The target is a DAGKc domain-containing protein from a Bacteroidales bacterium, possibly just one domain of it.

Target sequence: MEKPGTFPEWCAIFNPNAGNCKGSKDRDRISDVLGRNGIRFTSLTTTGRGQAKEFTREILAKGYRKIISIGGDGTLHEIINGVFTQDHCLPKEVTIGLVPVGTGNDWGRMFGIPLVYEGAAGVIREGKKLIQ

Starting nanobody, numbered sequentially along the chain: QVQLVESGGGLVQAGGSLRLSCAASRSIISNYTVGWYRQAPGKQRELVADILLSGGALYADSVKGRFTIARDNAKNTAYLQMNSLKPEDTAVYYCNAHKYRNPSDQLWGQGTQVTVSS

Predicted starting complex, target first:
């Protein structure tokens, strides 16, 4: 009989090198914003290409179904690839939230980086999904 | 049959440190996700920390910055270093190991008591 265990609802996969290391510089700020929005999470930090895919496969095997991508398009792409290359759950069972970090974010340039993070946390809190 | 044996529990004053060990009876730990759960009386068993095959470490919010999980594949042993212990950390600590792709094949230790006095 499998023993029940509890863990935070979300697992964040964090790329500290995203956006010329803006991810590393803003890590504590992002964590604070997510926490203030009631988002409980554990985190994994990538150190190289391909790790976000591998982490995604591992945490889905552990039973996570809600993942936060903290990084740029490459991080998100690896997470999606991880979802579609495992057999512990159907891709439609997985929720991915986004916290974009990078130079390609026109919204962040207009309103400033902290406002982008507040917007992303609000989307996650309200259950809006970028990808199924 | 493979067994996980925890050691290193005991009584410690608040602010102190303990290091828990989880030894496997066979050379399996390098192929498993290994973690620590704890259960206080009347509470649900909760995740404390996991170390993944890829080396990623997950921590519960309540222990982040105080506890460190590590794996020594040569010794077939996983460790949980617990620093800045609080009375709230009092629980039976269980080692858990499972395969990456089939969590229903989990291995559990018998548990080791950690008691933190004020």
């Amino acid at each position: 009989m499998e023993k029940p265990g509890t863990f935070p609802e979300w697992c964040a996969i964090f790329n500290p090198n995203a956006g010329n290391c803006k991810g590393s510089k803003d890590r504590d700020r992002i964590s604070d914003v997510l926490g203030r929005n009631g988002i409980r999470f554990t985190s994994l930090t990538t150190t190289g290409r391909g790790q976000a895919k591998e982490f995604t496969r591992e945490i889905l095997a552990k039973g996570y179904r809600k993942i936060i991508s903290i990084g740029g398009d490459g991080t998100l792409h690896e997470i999606i690839n991880g979802v579609f290359t495992q057999d512990h759950c159907l891709p439609k069972e997985v929720t991915i939230g986004l916290v974009p970090v990078g130079t390609g974010n026109d919204w962040g340039r207009m309103f400033g980086i902290p406002l982008v993070y507040e917007g992303a946390a609000g989307v996650i809190r309200e259950g809006k999904k970028l990808i199924q | 049959q493979v067994q996980l044996v925890e050691s290193g529990g005991g009584l410690v004053q608040a602010g102190g440190s303990l290091r828990l060990s989880c030894a496997a009876s066979r050379s399996i730990i390098s192929n498993y996700t290994v973690g620590w759960y704890r259960q206080a009386p009347g509470k649900q068993r909760e995740l404390v920390a996991d170390i993944l095959l890829s080396g990623g470490a997950l921590y519960a919010d309540s222990v982040k910055g105080r506890f460190t999980i590590a794996r020594d594949n040569a010794k077939n042993t996983a460790y949980l270093q617990m620093n800045s212990l609080k009375p709230e950390d009092t629980a039976v600590y269980y080692c858990n190991a499972h395969k990456y792709r089939n969590p229903s094949d989990q291995l559990w230790g018998q548990g080791t008591q950690v008691t933190v006095s004020s």

All structures and binding outcomes here are computational estimates, and none has been measured.

The first mutant is A57L, in the nanobody's CDR2, where the original alanine only grazes the target's Ser43 and Leu44. The result is a large predicted gain, and A57L enters the baseline. Leucine makes hardly more contact than alanine, but binder Leu58 now packs against target Ser43, and binder Asp61 forms a backbone hydrogen bond with target Phe41. The benefit may be indirect, with the larger side chain helping this stretch of the nanobody settle along the target's strand.

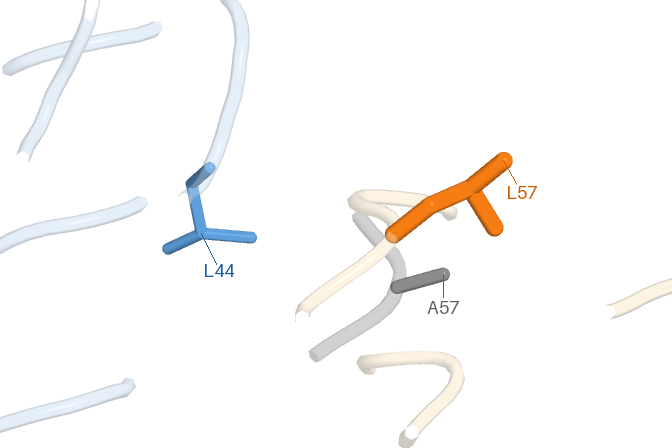
A57L beside target Leu44, with the old side chain in gray, the new one in orange and target residues in blue. These views use one predicted model apiece and draw its polar contacts as dashes; the text counts only contacts that most of the models share.

Next is L53I, also in CDR2. Leu53 uses its backbone to hydrogen bond with Glu58, on a target helix. This one gives a predicted gain and is carried forward. Isoleucine keeps that bond, and the differences appear elsewhere: framework Tyr37 gains a hydrogen bond to target Lys62, CDR3 Tyr100 moves from target Glu58 to His88, and binder Arg101 packs on target Gly63. Branching close to the backbone may favor a useful loop shape, though the contacts at 53 itself don't explain the result.

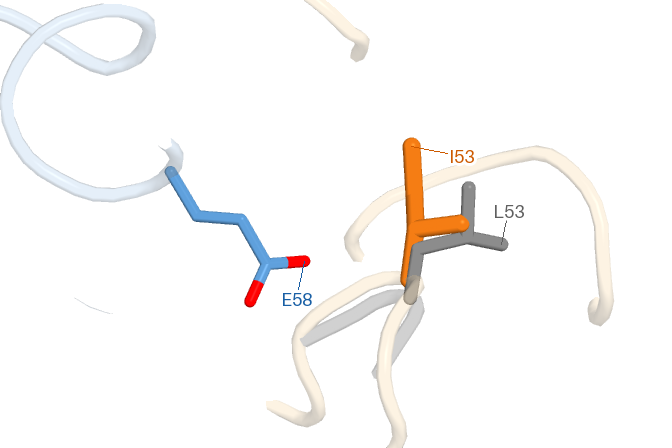
L53I and the target's Glu58.

I53L/S54N/Y59A edits three CDR2 positions. Ile53 and Ser54 hydrogen bond to target Glu58, while Tyr59 pairs backbone to backbone with target Ser43. Together the edits produce a large predicted loss, so the baseline stays. Those bonds all survive, and Asn54 even adds packing on target Phe55 and Glu58. However, binder Tyr37 loses its bond to target Lys62, and binder Leu58 comes off target Ser43. Undoing L53I probably accounts for some of the drop, but the contributions of the other two edits can't be separated.

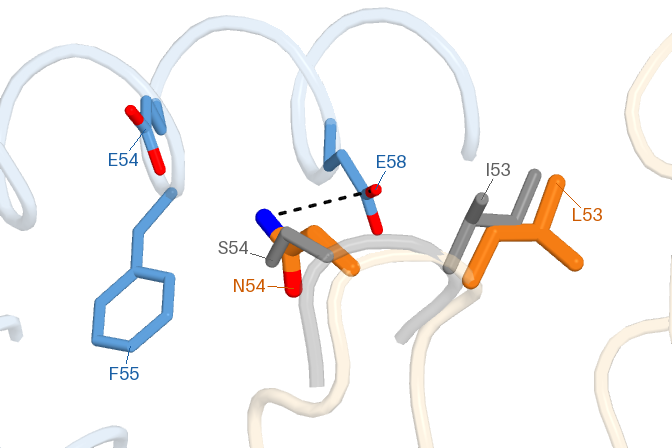
S54N and I53L near target Glu54, Phe55 and Glu58.

G56D puts an acidic side chain on a CDR2 glycine that sits lightly against target Leu44 and Phe55. The predicted loss is large, and the edit is dropped. No reliable bound structure emerges, so there are no new contacts to inspect. Aspartate would bring charge next to hydrophobic side chains and near the target's acidic Glu54 and Glu58. The loop may also need a backbone bend that glycine adopts more easily.

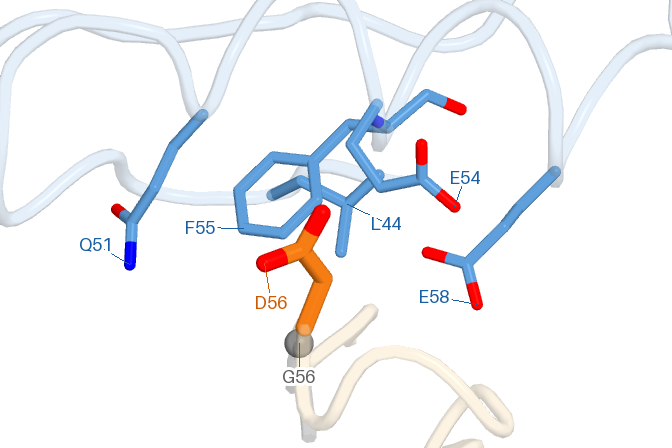
G56D overlaid on the baseline pose, with target Leu44, Gln51, Glu54, Phe55 and Glu58.

With L52F, an aromatic ring replaces the CDR2 leucine that packs on target Leu44 and Glu58. Predicted binding is essentially unchanged, and the baseline keeps leucine. The ring does reach further, adding target Ile59 and Lys62, and a few contacts form elsewhere. Meanwhile binder His98 loses its hydrogen bond to Lys62, and binder Leu58 loses its packing on Ser43 and Lys62. The site appears to have room for phenylalanine, with the gains and losses roughly cancelling.

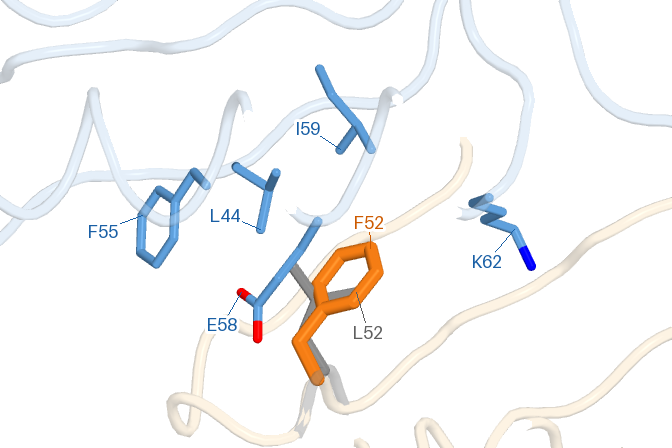
L52F among target Leu44, Phe55, Glu58, Ile59 and Lys62.

L52F/L58V/H98F combines that ring with edits in CDR2 and CDR3. In the baseline, Leu52 touches target Leu44 and Glu58, Leu58 lies across target Thr42, Ser43, Leu44 and Lys62, and His98 hydrogen bonds to Lys62. The combination earns a predicted gain, and all three edits join the baseline.

Phe52 again reaches target Ile59 and Lys62, while the smaller Val58 keeps only Thr42 and Leu44. Phe98 and binder Asp50 pack on Lys62, and binder Tyr100 adds target Arg57 and Glu58. The backbone bonds from binder Tyr59 and Asp61 to the target's strand disappear. Perhaps valine makes room for Phe52 while Phe98 covers the lysine's hydrocarbon stem. Since L52F alone was neutral, the gain seems to need at least one of its companions, but neither is tested alone.

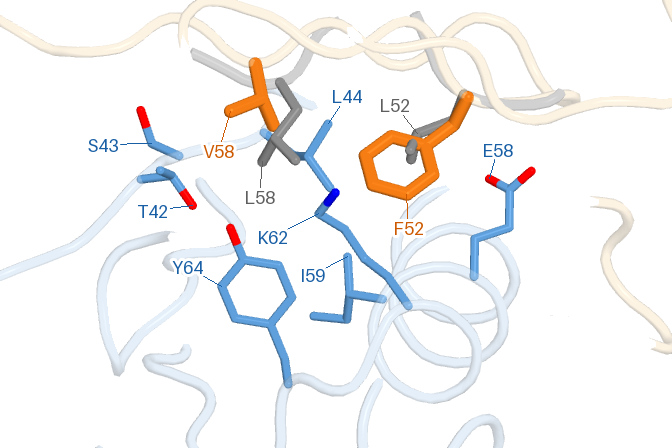
L58V and L52F with the target's Thr42, Ser43, Leu44, Glu58, Ile59, Lys62 and Tyr64.

In F52L/V58I/Y100S, the outgoing Phe52 spans target Leu44, Glu58, Ile59 and Lys62, and Val58 rests on Thr42 and Leu44. Tyr100 packs against target Arg57, Glu58, Ala61 and His88, with a backbone bond to His88. This mutant comes out as a predicted loss and is set aside. The pose shifts: Leu52 touches Phe55 but no longer Ile59 or Lys62, Ile58 keeps valine's partners, and Ser100 has no stable contact. Binder Pro103 also leaves target Ala61. Losing the tyrosine ring is a plausible cause, although the CDR2 edits could contribute too.

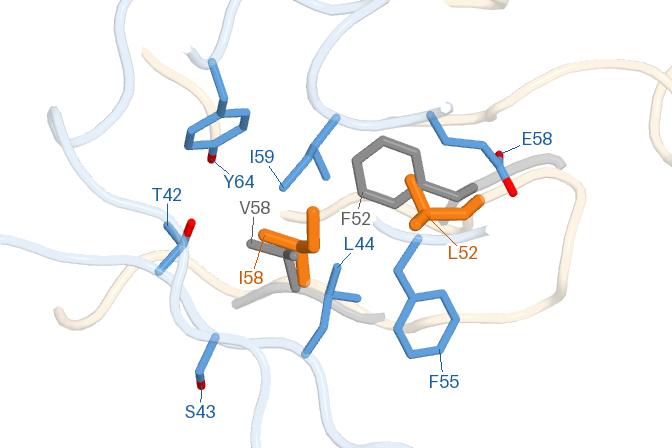
F52L and V58I near target Thr42, Leu44, Phe55, Glu58 and Ile59.

S54T adds a methyl group to the CDR2 serine, whose backbone and hydroxyl both bond to target Glu58. The prediction is about level with the baseline, so serine stays. Threonine preserves the hydrogen bonding and adds some packing on Glu58. The shared hydroxyl and backbone probably do the useful work, with the methyl merely tolerated.

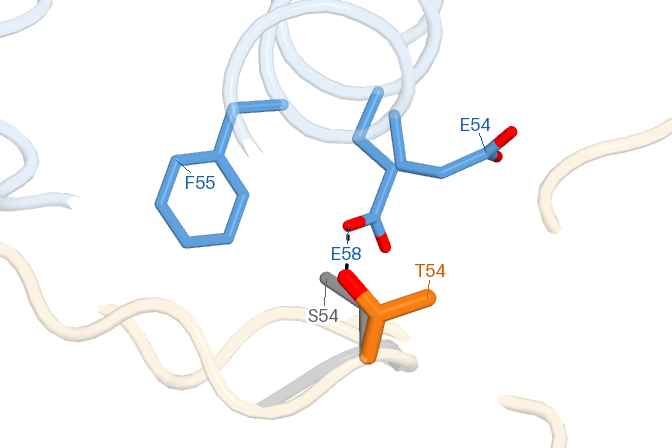
S54T alongside target Glu54, Phe55 and Glu58.

Y100F removes the hydroxyl from the CDR3 tyrosine lying against target Arg57, Glu58, Ala61 and His88. There is no real predicted change, and the edit isn't kept. Phenylalanine has the same packing partners and the same backbone bond to His88, which suggests that the ring supplies the packing and the hydroxyl is dispensable.

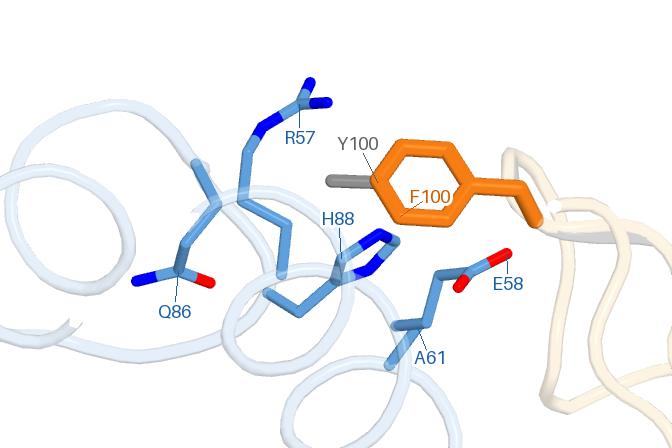
Y100F with target Arg57, Glu58, Ala61, Gln86 and His88.

L57I moves the branch point of the CDR2 leucine that brushes target Ser43 and Leu44. The two designs are roughly tied in predicted binding, and leucine remains. Isoleucine touches the same residues just as lightly, so the exact shape of this side chain seems unimportant.

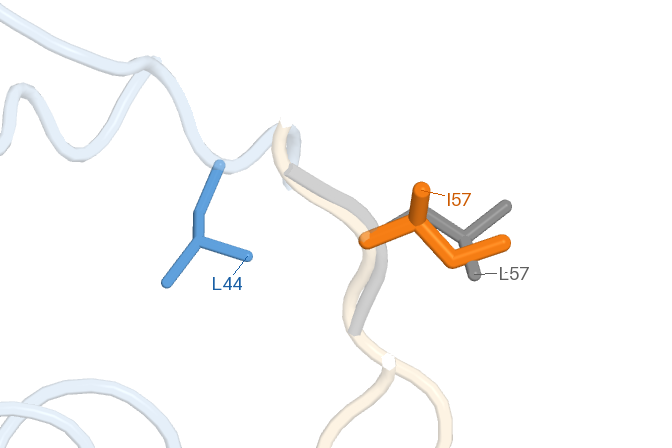
L57I next to the target's Leu44.

G56D is now tried on the baseline containing Phe52, Val58 and Phe98, where Gly56 still only skims target Leu44 and Phe55. A large predicted loss follows, and glycine is retained. Once more, the complex can't be modelled with confidence. Getting this result in two backgrounds suggests a local problem, though it doesn't distinguish among charge, crowding and backbone strain.

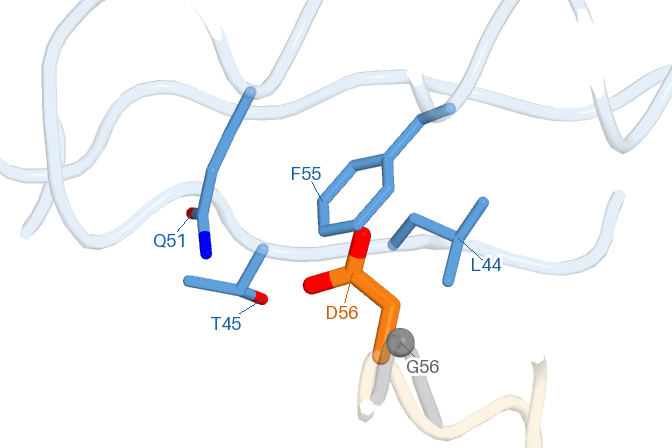
G56D superimposed on the baseline pose, near target Leu44, Thr45, Gln51 and Phe55.

L57V shortens binder Leu57, with its glancing contact to target Ser43 and Leu44. Predicted binding holds steady, leaving the baseline as it is. Valine makes the same faint contact. With leucine, isoleucine and valine performing alike, and alanine well behind in the starting design, a branched hydrophobic residue seems sufficient here, perhaps because it supports the loop.

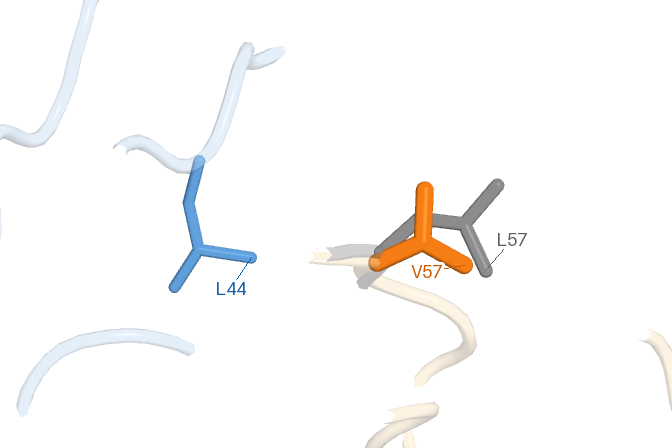
L57V beside target Leu44.

F52S puts a small polar residue in place of the binder's ring between target Leu44, Glu58, Ile59 and Lys62. The outcome is a large predicted loss, and Phe52 stays. The mutant has no dependable binding pose. Serine would probably leave a gap where the target's strand meets its helix. Leucine and phenylalanine were comparable earlier, so the likely requirement is hydrophobic bulk, whether aromatic or not.

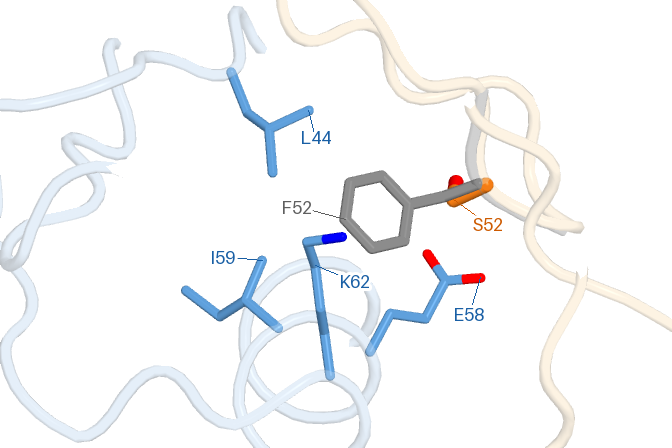
F52S placed on the baseline pose, among target Leu44, Glu58, Ile59 and Lys62.

R101L takes the positive charge off a CDR3 residue that now has only marginal contact with target His88. It makes little difference to the prediction and isn't adopted. Leucine is just as peripheral, so the arginine's charge apparently contributes little.

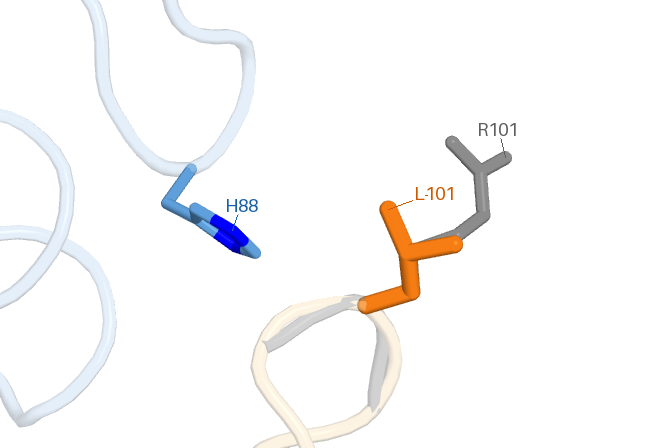
R101L and the target's His88.

F52N/L57E/P103T makes three binder positions more polar. Phe52 packs on target Leu44, Glu58, Ile59 and Lys62, Leu57 grazes Ser43 and Leu44, and CDR3 Pro103 rests on Ala61 and His88. The set brings a large predicted loss, and none of it is carried forward. No convincing bound pose is found. Given the F52S result, asparagine at 52 is a natural suspect, but the charge at 57 or the loss of proline's packing and rigidity could also matter.

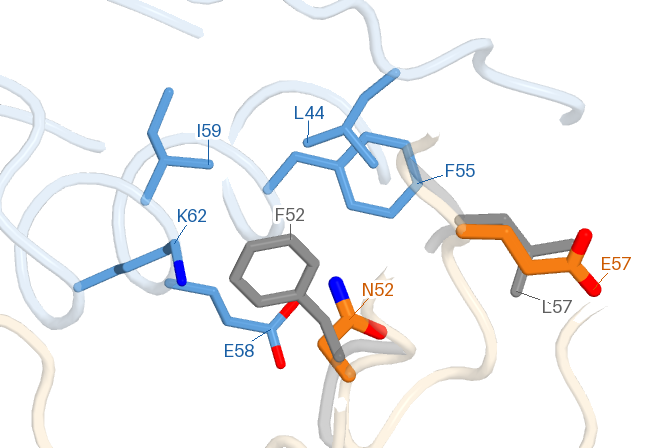
F52N and L57E mapped onto the baseline pose, with target Leu44, Phe55, Glu58, Ile59 and Lys62.

R101K keeps the charge but changes the side chain at binder Arg101, on the fringe of target His88. The predicted effect is neutral, so arginine stays. Lysine also makes only slight contact with His88. Arginine, lysine and leucine all behave similarly, as expected for a side chain at the edge of the interface.

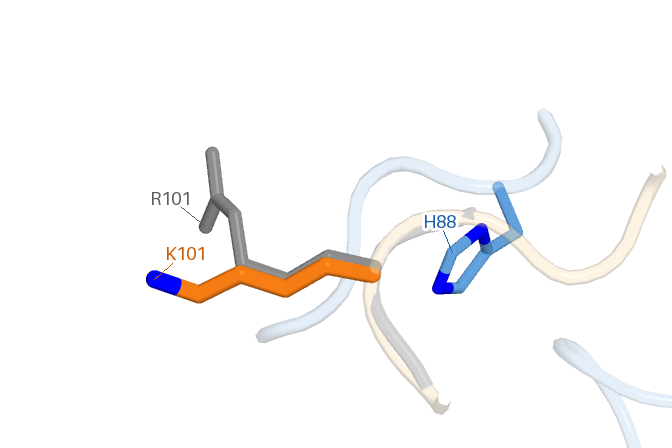
R101K near target His88.

The best design overall carries L52F/L53I/A57L/L58V/H98F. It shows a large predicted gain over the starting nanobody and has a confidently modelled interface.

Final sequence: QVQLVESGGGLVQAGGSLRLSCAASRSIISNYTVGWYRQAPGKQRELVADIFISGGLVYADSVKGRFTIARDNAKNTAYLQMNSLKPEDTAVYYCNAFKYRNPSDQLWGQGTQVTVSS

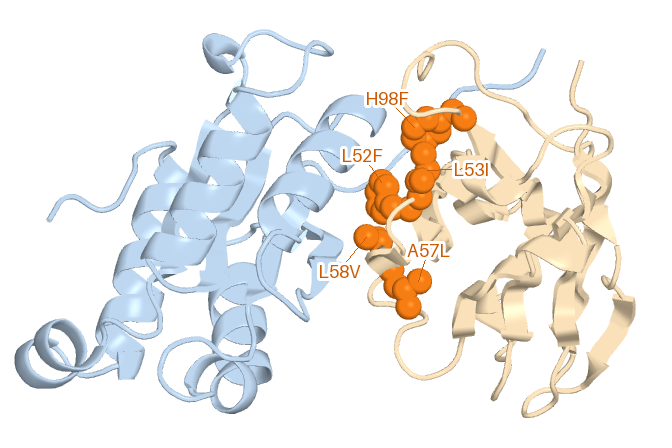
The final complex, with the target in pale blue, the binder in pale orange and the side chains that differ from the start as orange spheres.

For this target, the predictions favor a binder that covers the strand around Leu44 and the neighboring helix from Arg57 to Lys62. Binder position 52 needs a bulky hydrophobe between them, with Val58 alongside on the strand. Isoleucine is preferred over leucine at 53, and serine or threonine at 54 supplies hydrogen bonds to target Glu58. Position 56 is best left as glycine, followed by leucine, isoleucine or valine at 57.

In the final model, target Lys62 is surrounded by a salt bridge from binder Asp50, a hydrogen bond from Tyr37 and packing from Phe52 and Phe98. Tyrosine or phenylalanine at binder position 100, together with Pro103, covers target Ala61 and His88, while position 101 tolerates varied side chains. The framework also takes part: Tyr37, Gln44, Arg45, Leu47 and Trp108 hold the target's N-terminal loop, including backbone bonds to its Thr6 and a salt bridge to its Glu2, though no mutant tests these positions.

The predictions argue most clearly against aspartate at 56 and a small polar residue at 52. Removing the ring at 100 also looks risky, although that edit appears only in combination.